# Side-chain swaps in a minibinder against UPF0598 protein CG30010 from Gamasina

Target: MSLRKLVINLTLKSRAGHSRQALRLLTYVQGQAGQKYKREYFYAIDHQGMLFLEDARIKNFTSCFKEHKFLEFFFRRVRVNDVGFYGDEFPYVSPCGVEMNYIKCDDVPIVFTQLEKDILYHNHAGKLLSVPFEPQSLWMVASNGRVYHKGPQRSGGVGLIASKLAIQLSKNFVFEADLPVAYIHNNQDVPFDGRTEAILNSVPHYEGTEG

Starting binder, 75 residues: MTEKDKQFKYNVGFPPLGMELHRLLAYNPDASPEEIMKKFREIFKERYGDADVSEETKEEVVDEVEKVLERIVNQ

A model of the two together, with the target as the first chain:
């Protein structure tokens, strides 16, 4: 933790005592000069896969990034934060030359929103961001019902299936003891291979019990 | 077009500057498109005014950002 961040945290704790939720630990300015990067920016990705500036006061459809070419650029470079700065609160990054973009997520940064002709599309960039649908890579976390699929390896190897799409996919789930274990694809049961669970447990992600 | 101009256009200028436009919109929700482009041109001049690329290449990047702004405003 930088000295500046530490000082702010100590001051906030001594003033407020009990308002830690309203006093975020973040001590940054968008566009700040970093130790390694000329300009640093801070973003949030919600569980629907929408991209926001982290400090946006309102985070909904009116405030998210929507231009497909910029979303493609940003998400193709998303990876787990291994750069040595801000990793505790911003577990992902999207590098851009002399600039660094730090990313916090509701879950994981890759969020699949549409399935068409066995292609999964992610993060609201139209057809610019996609992976092949591989039903054996589906996985549901039992404690919260969230559904995941294999994602771009550079970005951690896993993506969240957005709630609306997960409901649609669930119509093709095969259940054993109230847990999905296979997906019916082209009239064939495709068992889940368990690799996505292992990958998910190796990256920063949502670990709570609420769906 | 030189290799420096090509790299400026495709790799250094466009993606960061497009993200800058979006940041300007986020922090200036009541600004007109003209006010946004004025702010953008000031940032562009500060960061890249002295860049070793042609003035034509600089203008092409700014024009592309303005086209992006028009798309956003007309959505």
């Amino acid at each position: 933790m930088s000295l500046r961040k530490l000082v702010i945290n100590l001051t906030l704790k001594s003033r407020a005592g009990h308002s830690r939720q309203a006093l975020r630990l973040l001590t940054y300015v968008q566009g700040q000069a970093g130790q390694k990067y000329k300009r640093e920016y801070f973003y949030a990705i919600d569980h629907q896969g929408m991209l926001f500036l982290e400090d946006a006061r309102i985070k909904n459809f009116t405030s998210c990034f929507k231009e497909h070419k910029f979303l493609e650029f940003f998400f193709r470079r998303v990876r787990v934060n291994d750069v040595g700065f801000y990793g505790d609160e911003f577990p992902y990054v999207s590098p851009c030359g002399v600039e660094m973009n730090y990313i916090k997520c509701d879950d994981v940064p890759i969020v699949f929103t549409q399935l068409e002709k066995d292609i999964l599309y992610h993060n609201h960039a139209g057809k610019l961001l996609s992976v092949p649908f591989e039903p054996q890579s589906l996985w549901m976390v039992a404690s919260n019902g969230r559904v995941y699929h294999k994602g771009p390896q550079r970005s951690g190897g896993v993506g969240l299936i957005a709630s609306k799409l997960a409901i649609q996919l669930s119509k093709n789930f095969v259940f054993e003891a109230d847990l999905p274990v296979a997906y019916i694809h082209n009239n064939q049961d495709v068992p889940f291979d368990g690799r996505t669970e292992a990958i998910l447990n190796s990256v920063p992600h949502y670990e709570g019990t609420e769906g | 077009m030189t290799e420096k101009d090509k790299q400026f256009k495709y790799n250094v200028g466009f993606p960061p500057l497009g993200m800058e436009l979006h940041r300007l919109l986020a922090y200036n929700p009541d600004a007109s498109p003209e006010e946004i482009m004025k702010k953008f041109r000031e940032i562009f001049k500060e960061r890249y005014g002295d860049a070793d690329v042609s003035e034509e290449t600089k203008e092409e990047v700014v024009d592309e950002v303005e086209k992006v702004l028009e798309r956003i405003v007309n959505q």

The target offers an aromatic patch (F65, F70, F73) beside strands carrying Y41, Y43 and L53, with charged R39, D55, E67 and E99 around them. The binder meets it mainly through helix 1. All structures and effects here are a model's predictions, unverified by experiment.

## Helix 1 and the target's strands

The first mutant is F14->M/R23->Q. Binder F14 grazes target F70, while R23 lies against target Y41 and L53 and hydrogen-bonds to Y43. With these swaps, predicted affinity falls sharply. The model finds no reliable pose. Glutamine may lack arginine's reach, though either swap could be responsible.

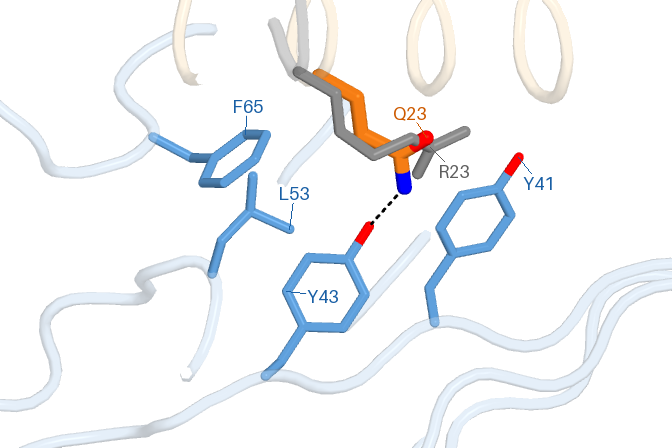
R23->Q near target Y41, Y43 and L53, with the old side chain gray, the new one orange and target residues blue. These views use one predicted model apiece and draw its polar contacts as dashes; only those that persist from model to model count as bonds in the text.

R23->H/R71->Q changes the same arginine plus one on helix 3 that forms a salt bridge with target E67. If these swaps are made, binding is likely to be much poorer. Placement is again uncertain. Histidine is shorter and mostly neutral, and glutamine cannot form a salt bridge, so both may cost something.

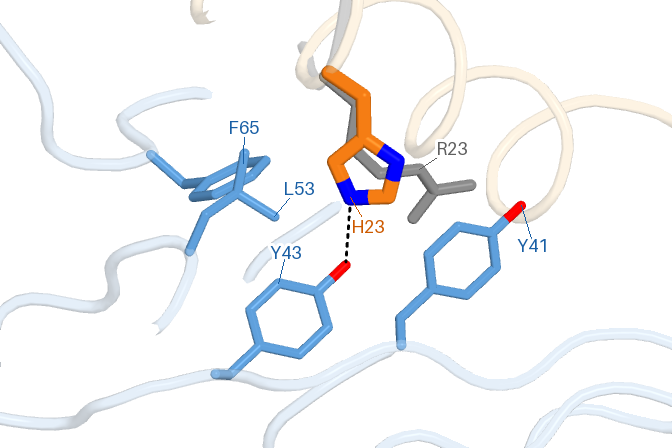
R23->H beside target Y41, Y43 and L53.

R23->W/Y27->I pairs position 23 with a binder tyrosine that touches target L53 and D55 and hydrogen-bonds to the latter. For this variant, computed affinity declines steeply. No dependable pose emerges. Three different replacements suggest that R23's long, charged side chain matters, but none is tested alone.

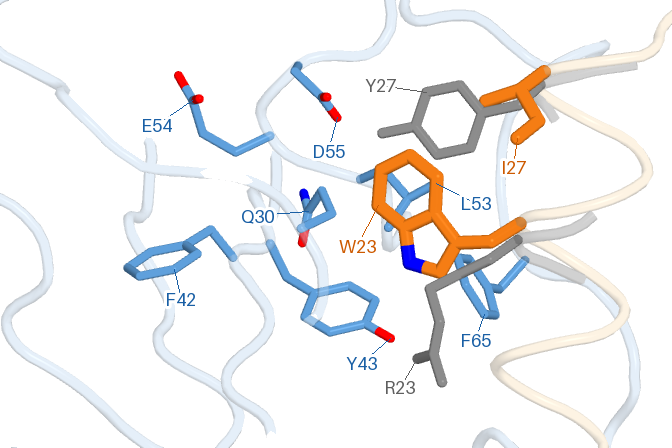
R23->W/Y27->I laid onto the earlier pose, near target Y43, L53 and D55.

Y27->F/R71->K is more conservative, removing the hydroxyl that faces target D55 and shortening the cation that pairs with E67. With this pair, predicted affinity falls. The pose is unresolved, so the lost hydrogen bond and an altered salt bridge both remain suspects.

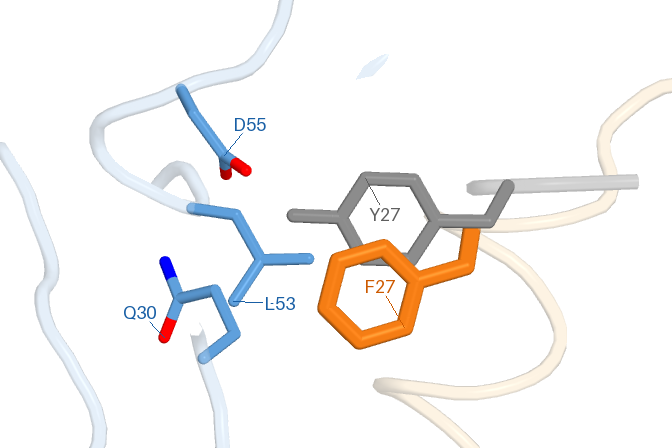
Y27->F beside target Q30, L53 and D55.

## Helix 1 and the aromatic patch

In V12->K/H22->F, binder V12 has no lasting target contact and H22 rests on target F65. If both are swapped, binding is likely to be poorer. The model cannot settle on a placement, leaving no contacts to explain the drop. The starting binder is still the best design so far.

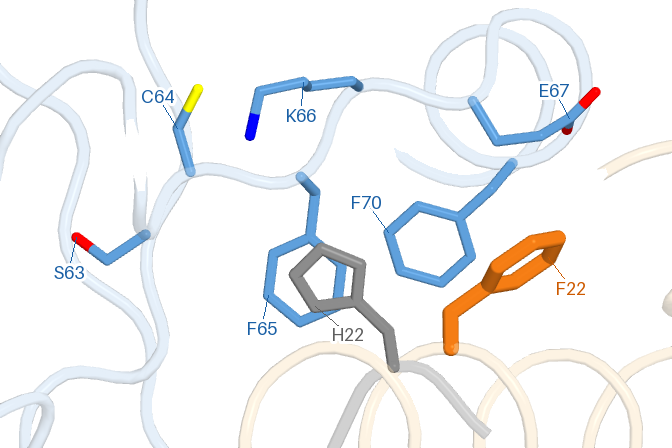
H22->F near target F65, E67 and F70.

G18->L adds a side chain where the binder only brushes target F70. For this variant, predicted affinity improves, and it becomes the best design so far. L18 makes no consistent contact itself, but the binder shifts. Its M19 reaches target F73, R23 pairs with E99 and R47 hydrogen-bonds to Y41, while V68 leaves E67. Leucine favors a helix more than glycine does, so the benefit may be indirect.

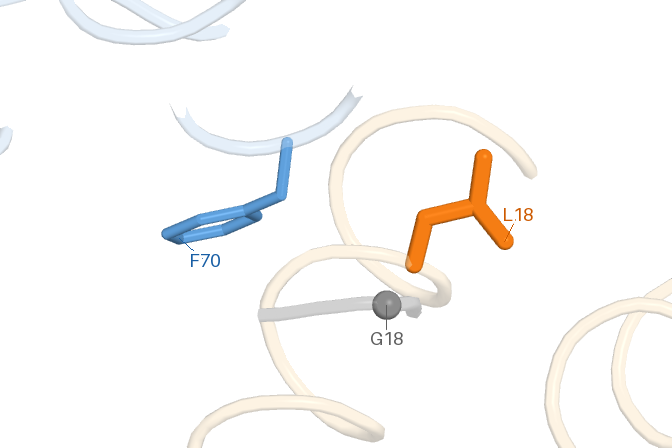
G18->L beside target F70.

Next, on that background, comes H22->W/R47->N. Binder H22 now touches target F65 and F70. R47, on helix 2, lies against the like-charged target R39, hydrogen-bonds to Y41 and forms a salt bridge with E99. With these swaps, modelled affinity falls sharply. There is no trustworthy pose. Short, neutral asparagine is probably a poor substitute for R47.

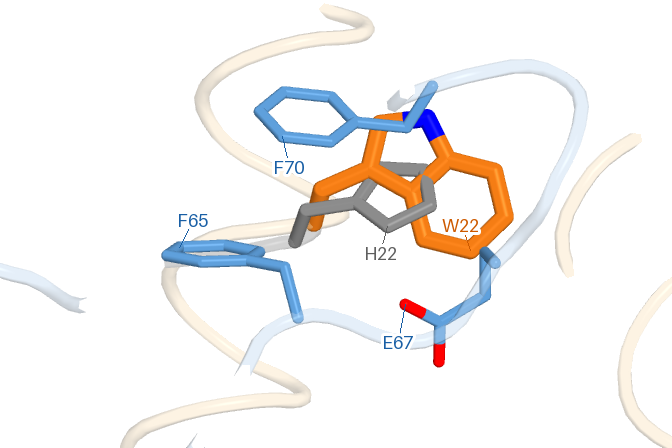
H22->W, from the double mutant, near target F65, E67 and F70.

H22->W alone isolates the ring that touches target F65 and F70. If this swap is made, binding is likely to be much poorer. W22 keeps both neighbors and adds E67, which binder I72 loses. The larger ring may fit awkwardly in this pose, although the contacts hardly explain so large a drop.

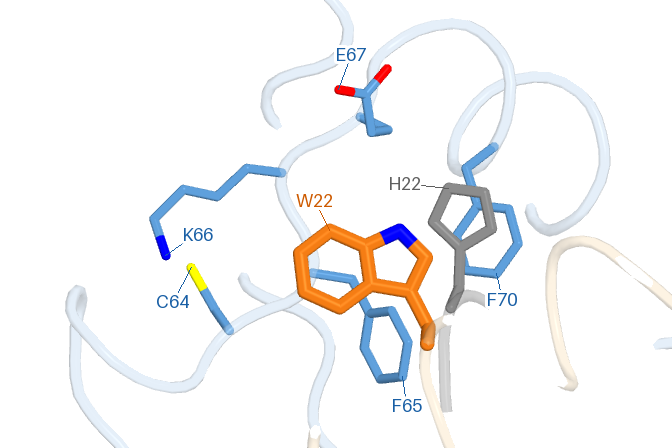
H22->W as a single swap, near target F65, E67 and F70.

M19->G/A26->V removes a binder methionine nestled against target F70, F73 and F74, and enlarges an alanine touching F65. For this variant, computed affinity improves, and both swaps join G18->L in the best design so far. G19 only skims F65 and F70, and V26 meets L53.

The binder shifts again. Its P16 gains target F73, H22 trades F70 for a hydrogen bond to the S63 backbone, and V68 returns to E67. R23 loses its E99 salt bridge and Y27 some contact with D55. Removing bulk may let the helix reseat, or valine may suit hydrophobic L53, but the two effects cannot be separated.

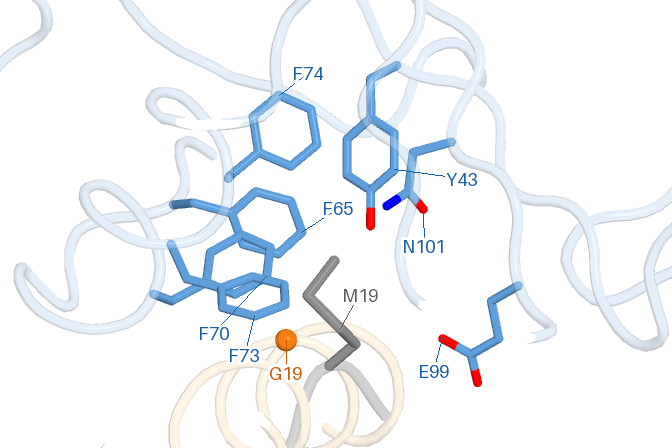
M19->G facing target F65, F70, F73 and F74.

F14->L/H22->W follows. Binder F14 has no persistent contact here, and H22 touches target F65 while bonding to the S63 backbone. With these swaps, predicted affinity rises, making this the best design so far. L14 stays out of contact. W22 keeps both of histidine's interactions and also leans on S63.

Tryptophan offers an NH donor on a broader ring, which plausibly suits this loop now that position 22 is away from F70. That would reconcile the result with the earlier H22->W mutants, though F14->L may also contribute.

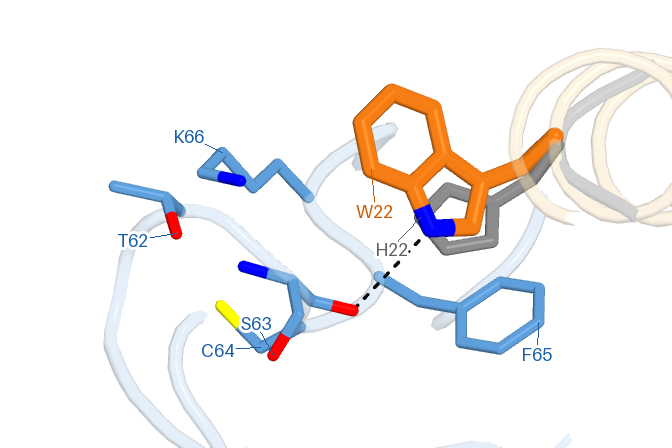
H22->W beside target S63, C64 and F65.

## The prolines and helix 2

In P16->R/R47->M, binder P16 sits against target F73 and C96, and R47 touches R39 while pairing with E99. If these swaps are made, binding is likely to be much poorer. R16 keeps the proline's neighbors, bonds to the C96 backbone and takes over the E99 salt bridge, while M47 makes only glancing contact. Binder E46 pairs with target R39, and V68 leaves E67. The new polar contacts apparently cannot make up for what is removed.

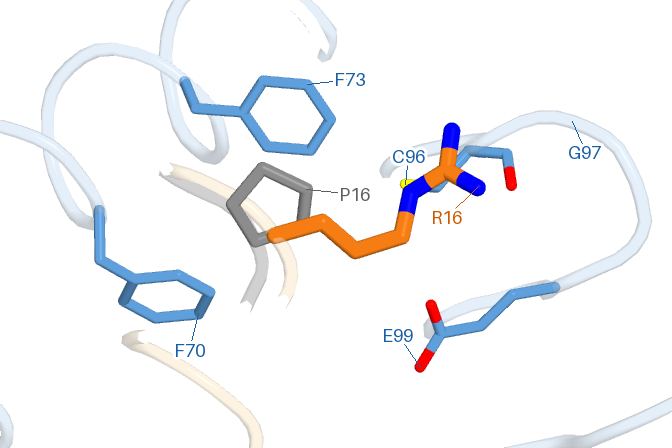
P16->R near target F73, C96 and E99.

P15->E replaces a binder proline lying against target K69 and F73. For this variant, predicted affinity declines steeply. E15 keeps F73 but loses K69, despite their opposite charges. Binder W22 exchanges S63 for K66 and V68 leaves E67, while E20 bonds to Y41 and Y27 regains contact with D55. A rigid, nonpolar ring probably suits F73 better than a flexible carboxylate.

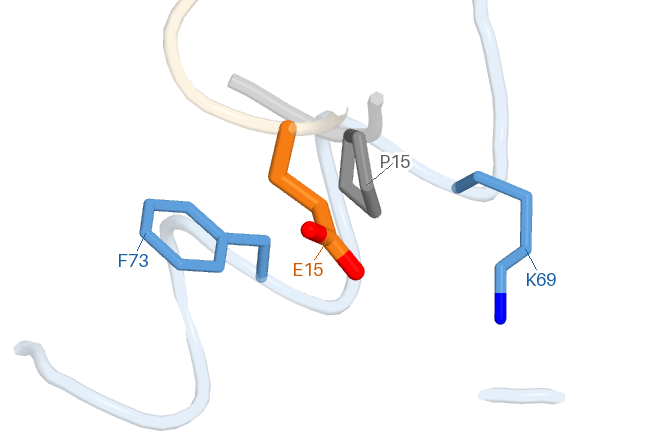
P15->E beside target K69 and F73.

L18->I/R47->I alters binder L18, which by now touches target E67, and the arginine spanning R39 and E99. With this pair, modelled affinity falls sharply. I18 retains E67. I47 touches R39 and bonds to K38 through its own backbone, but cannot pair with E99. In a shifted pose, binder R23 picks up E99, E20 bonds to Y41 and Y48 meets V98, while W22 loses S63. The missing charge at 47 may drive this, though I18 could share the blame.

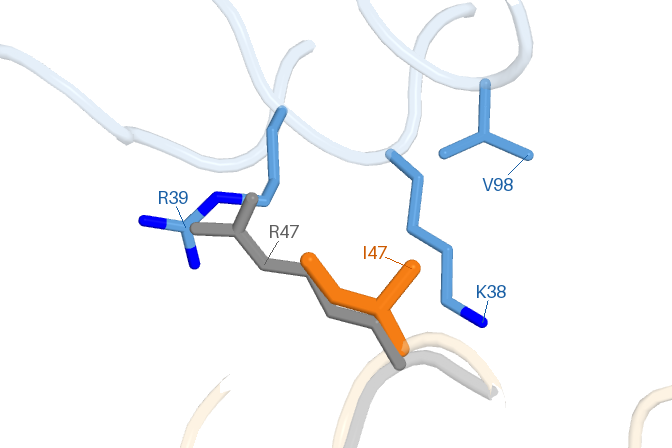
R47->I near target K38, R39 and V98, with the old binder laid onto the new pose.

P16->L changes only the proline against target F73 and C96. If it is made, binding is likely to be much poorer. L16 keeps C96 but trades F73 for E99, and binder W22's hydrogen bond moves from the S63 backbone to that of C64. Since R16 retains F73 and its mutant also fares badly, proline's compact shape or backbone constraint may be what counts.

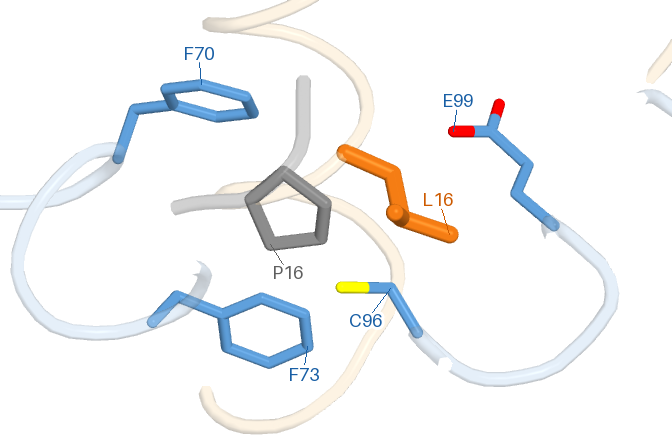
P16->L near target F73, C96 and E99.

R47->W tests the arginine at target R39 and E99 on its own. For this variant, predicted affinity declines steeply. W47 still touches R39, but the salt bridge is gone and the binder moves. Its P16 trades F73 for E99 and W22 loses S63, although L18 gains F70 and R23 bonds to Y41. As with asparagine, methionine and isoleucine, the likely problem is the missing charge at 47.

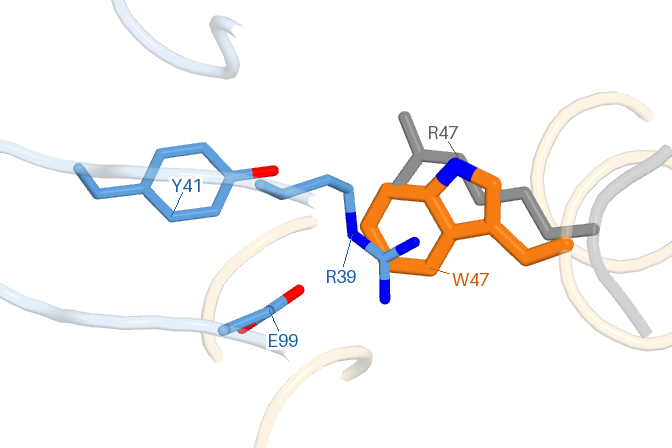
R47->W near target R39, Y41 and E99, with the old binder laid onto the new pose.

## The whole interface

The best design overall carries F14->L/G18->L/M19->G/H22->W/A26->V. It has a confidently modelled interface and is predicted to bind far better than the start.

Final binder: MTEKDKQFKYNVGLPPLLGELWRLLVYNPDASPEEIMKKFREIFKERYGDADVSEETKEEVVDEVEKVLERIVNQ

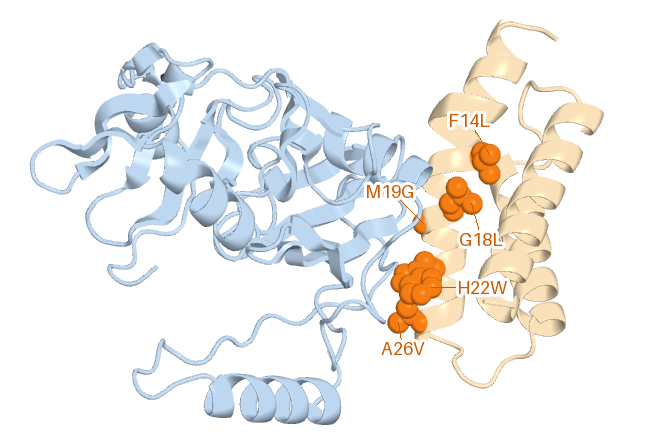
The final complex, with the target pale blue, the binder pale orange and changed side chains as orange spheres.

The predictions favor binder prolines at 15 and 16 against target F73, and arginine at 47 for target E99, even with R39 nearby. Paired swaps also support keeping R23 for Y41, Y43 and L53, Y27 for its hydrogen bond to D55, and R71 for E67.

In the middle of helix 1, they favor leucine at 18 and glycine at 19 together with valine at 26 against target L53. Position 22 suits a ring that can touch F65 and donate a hydrogen bond to the S63 backbone, with tryptophan favored only alongside the other changes. The swaps to avoid are those that neutralize 47, replace either proline or add bulk at 22 while it still faces F70.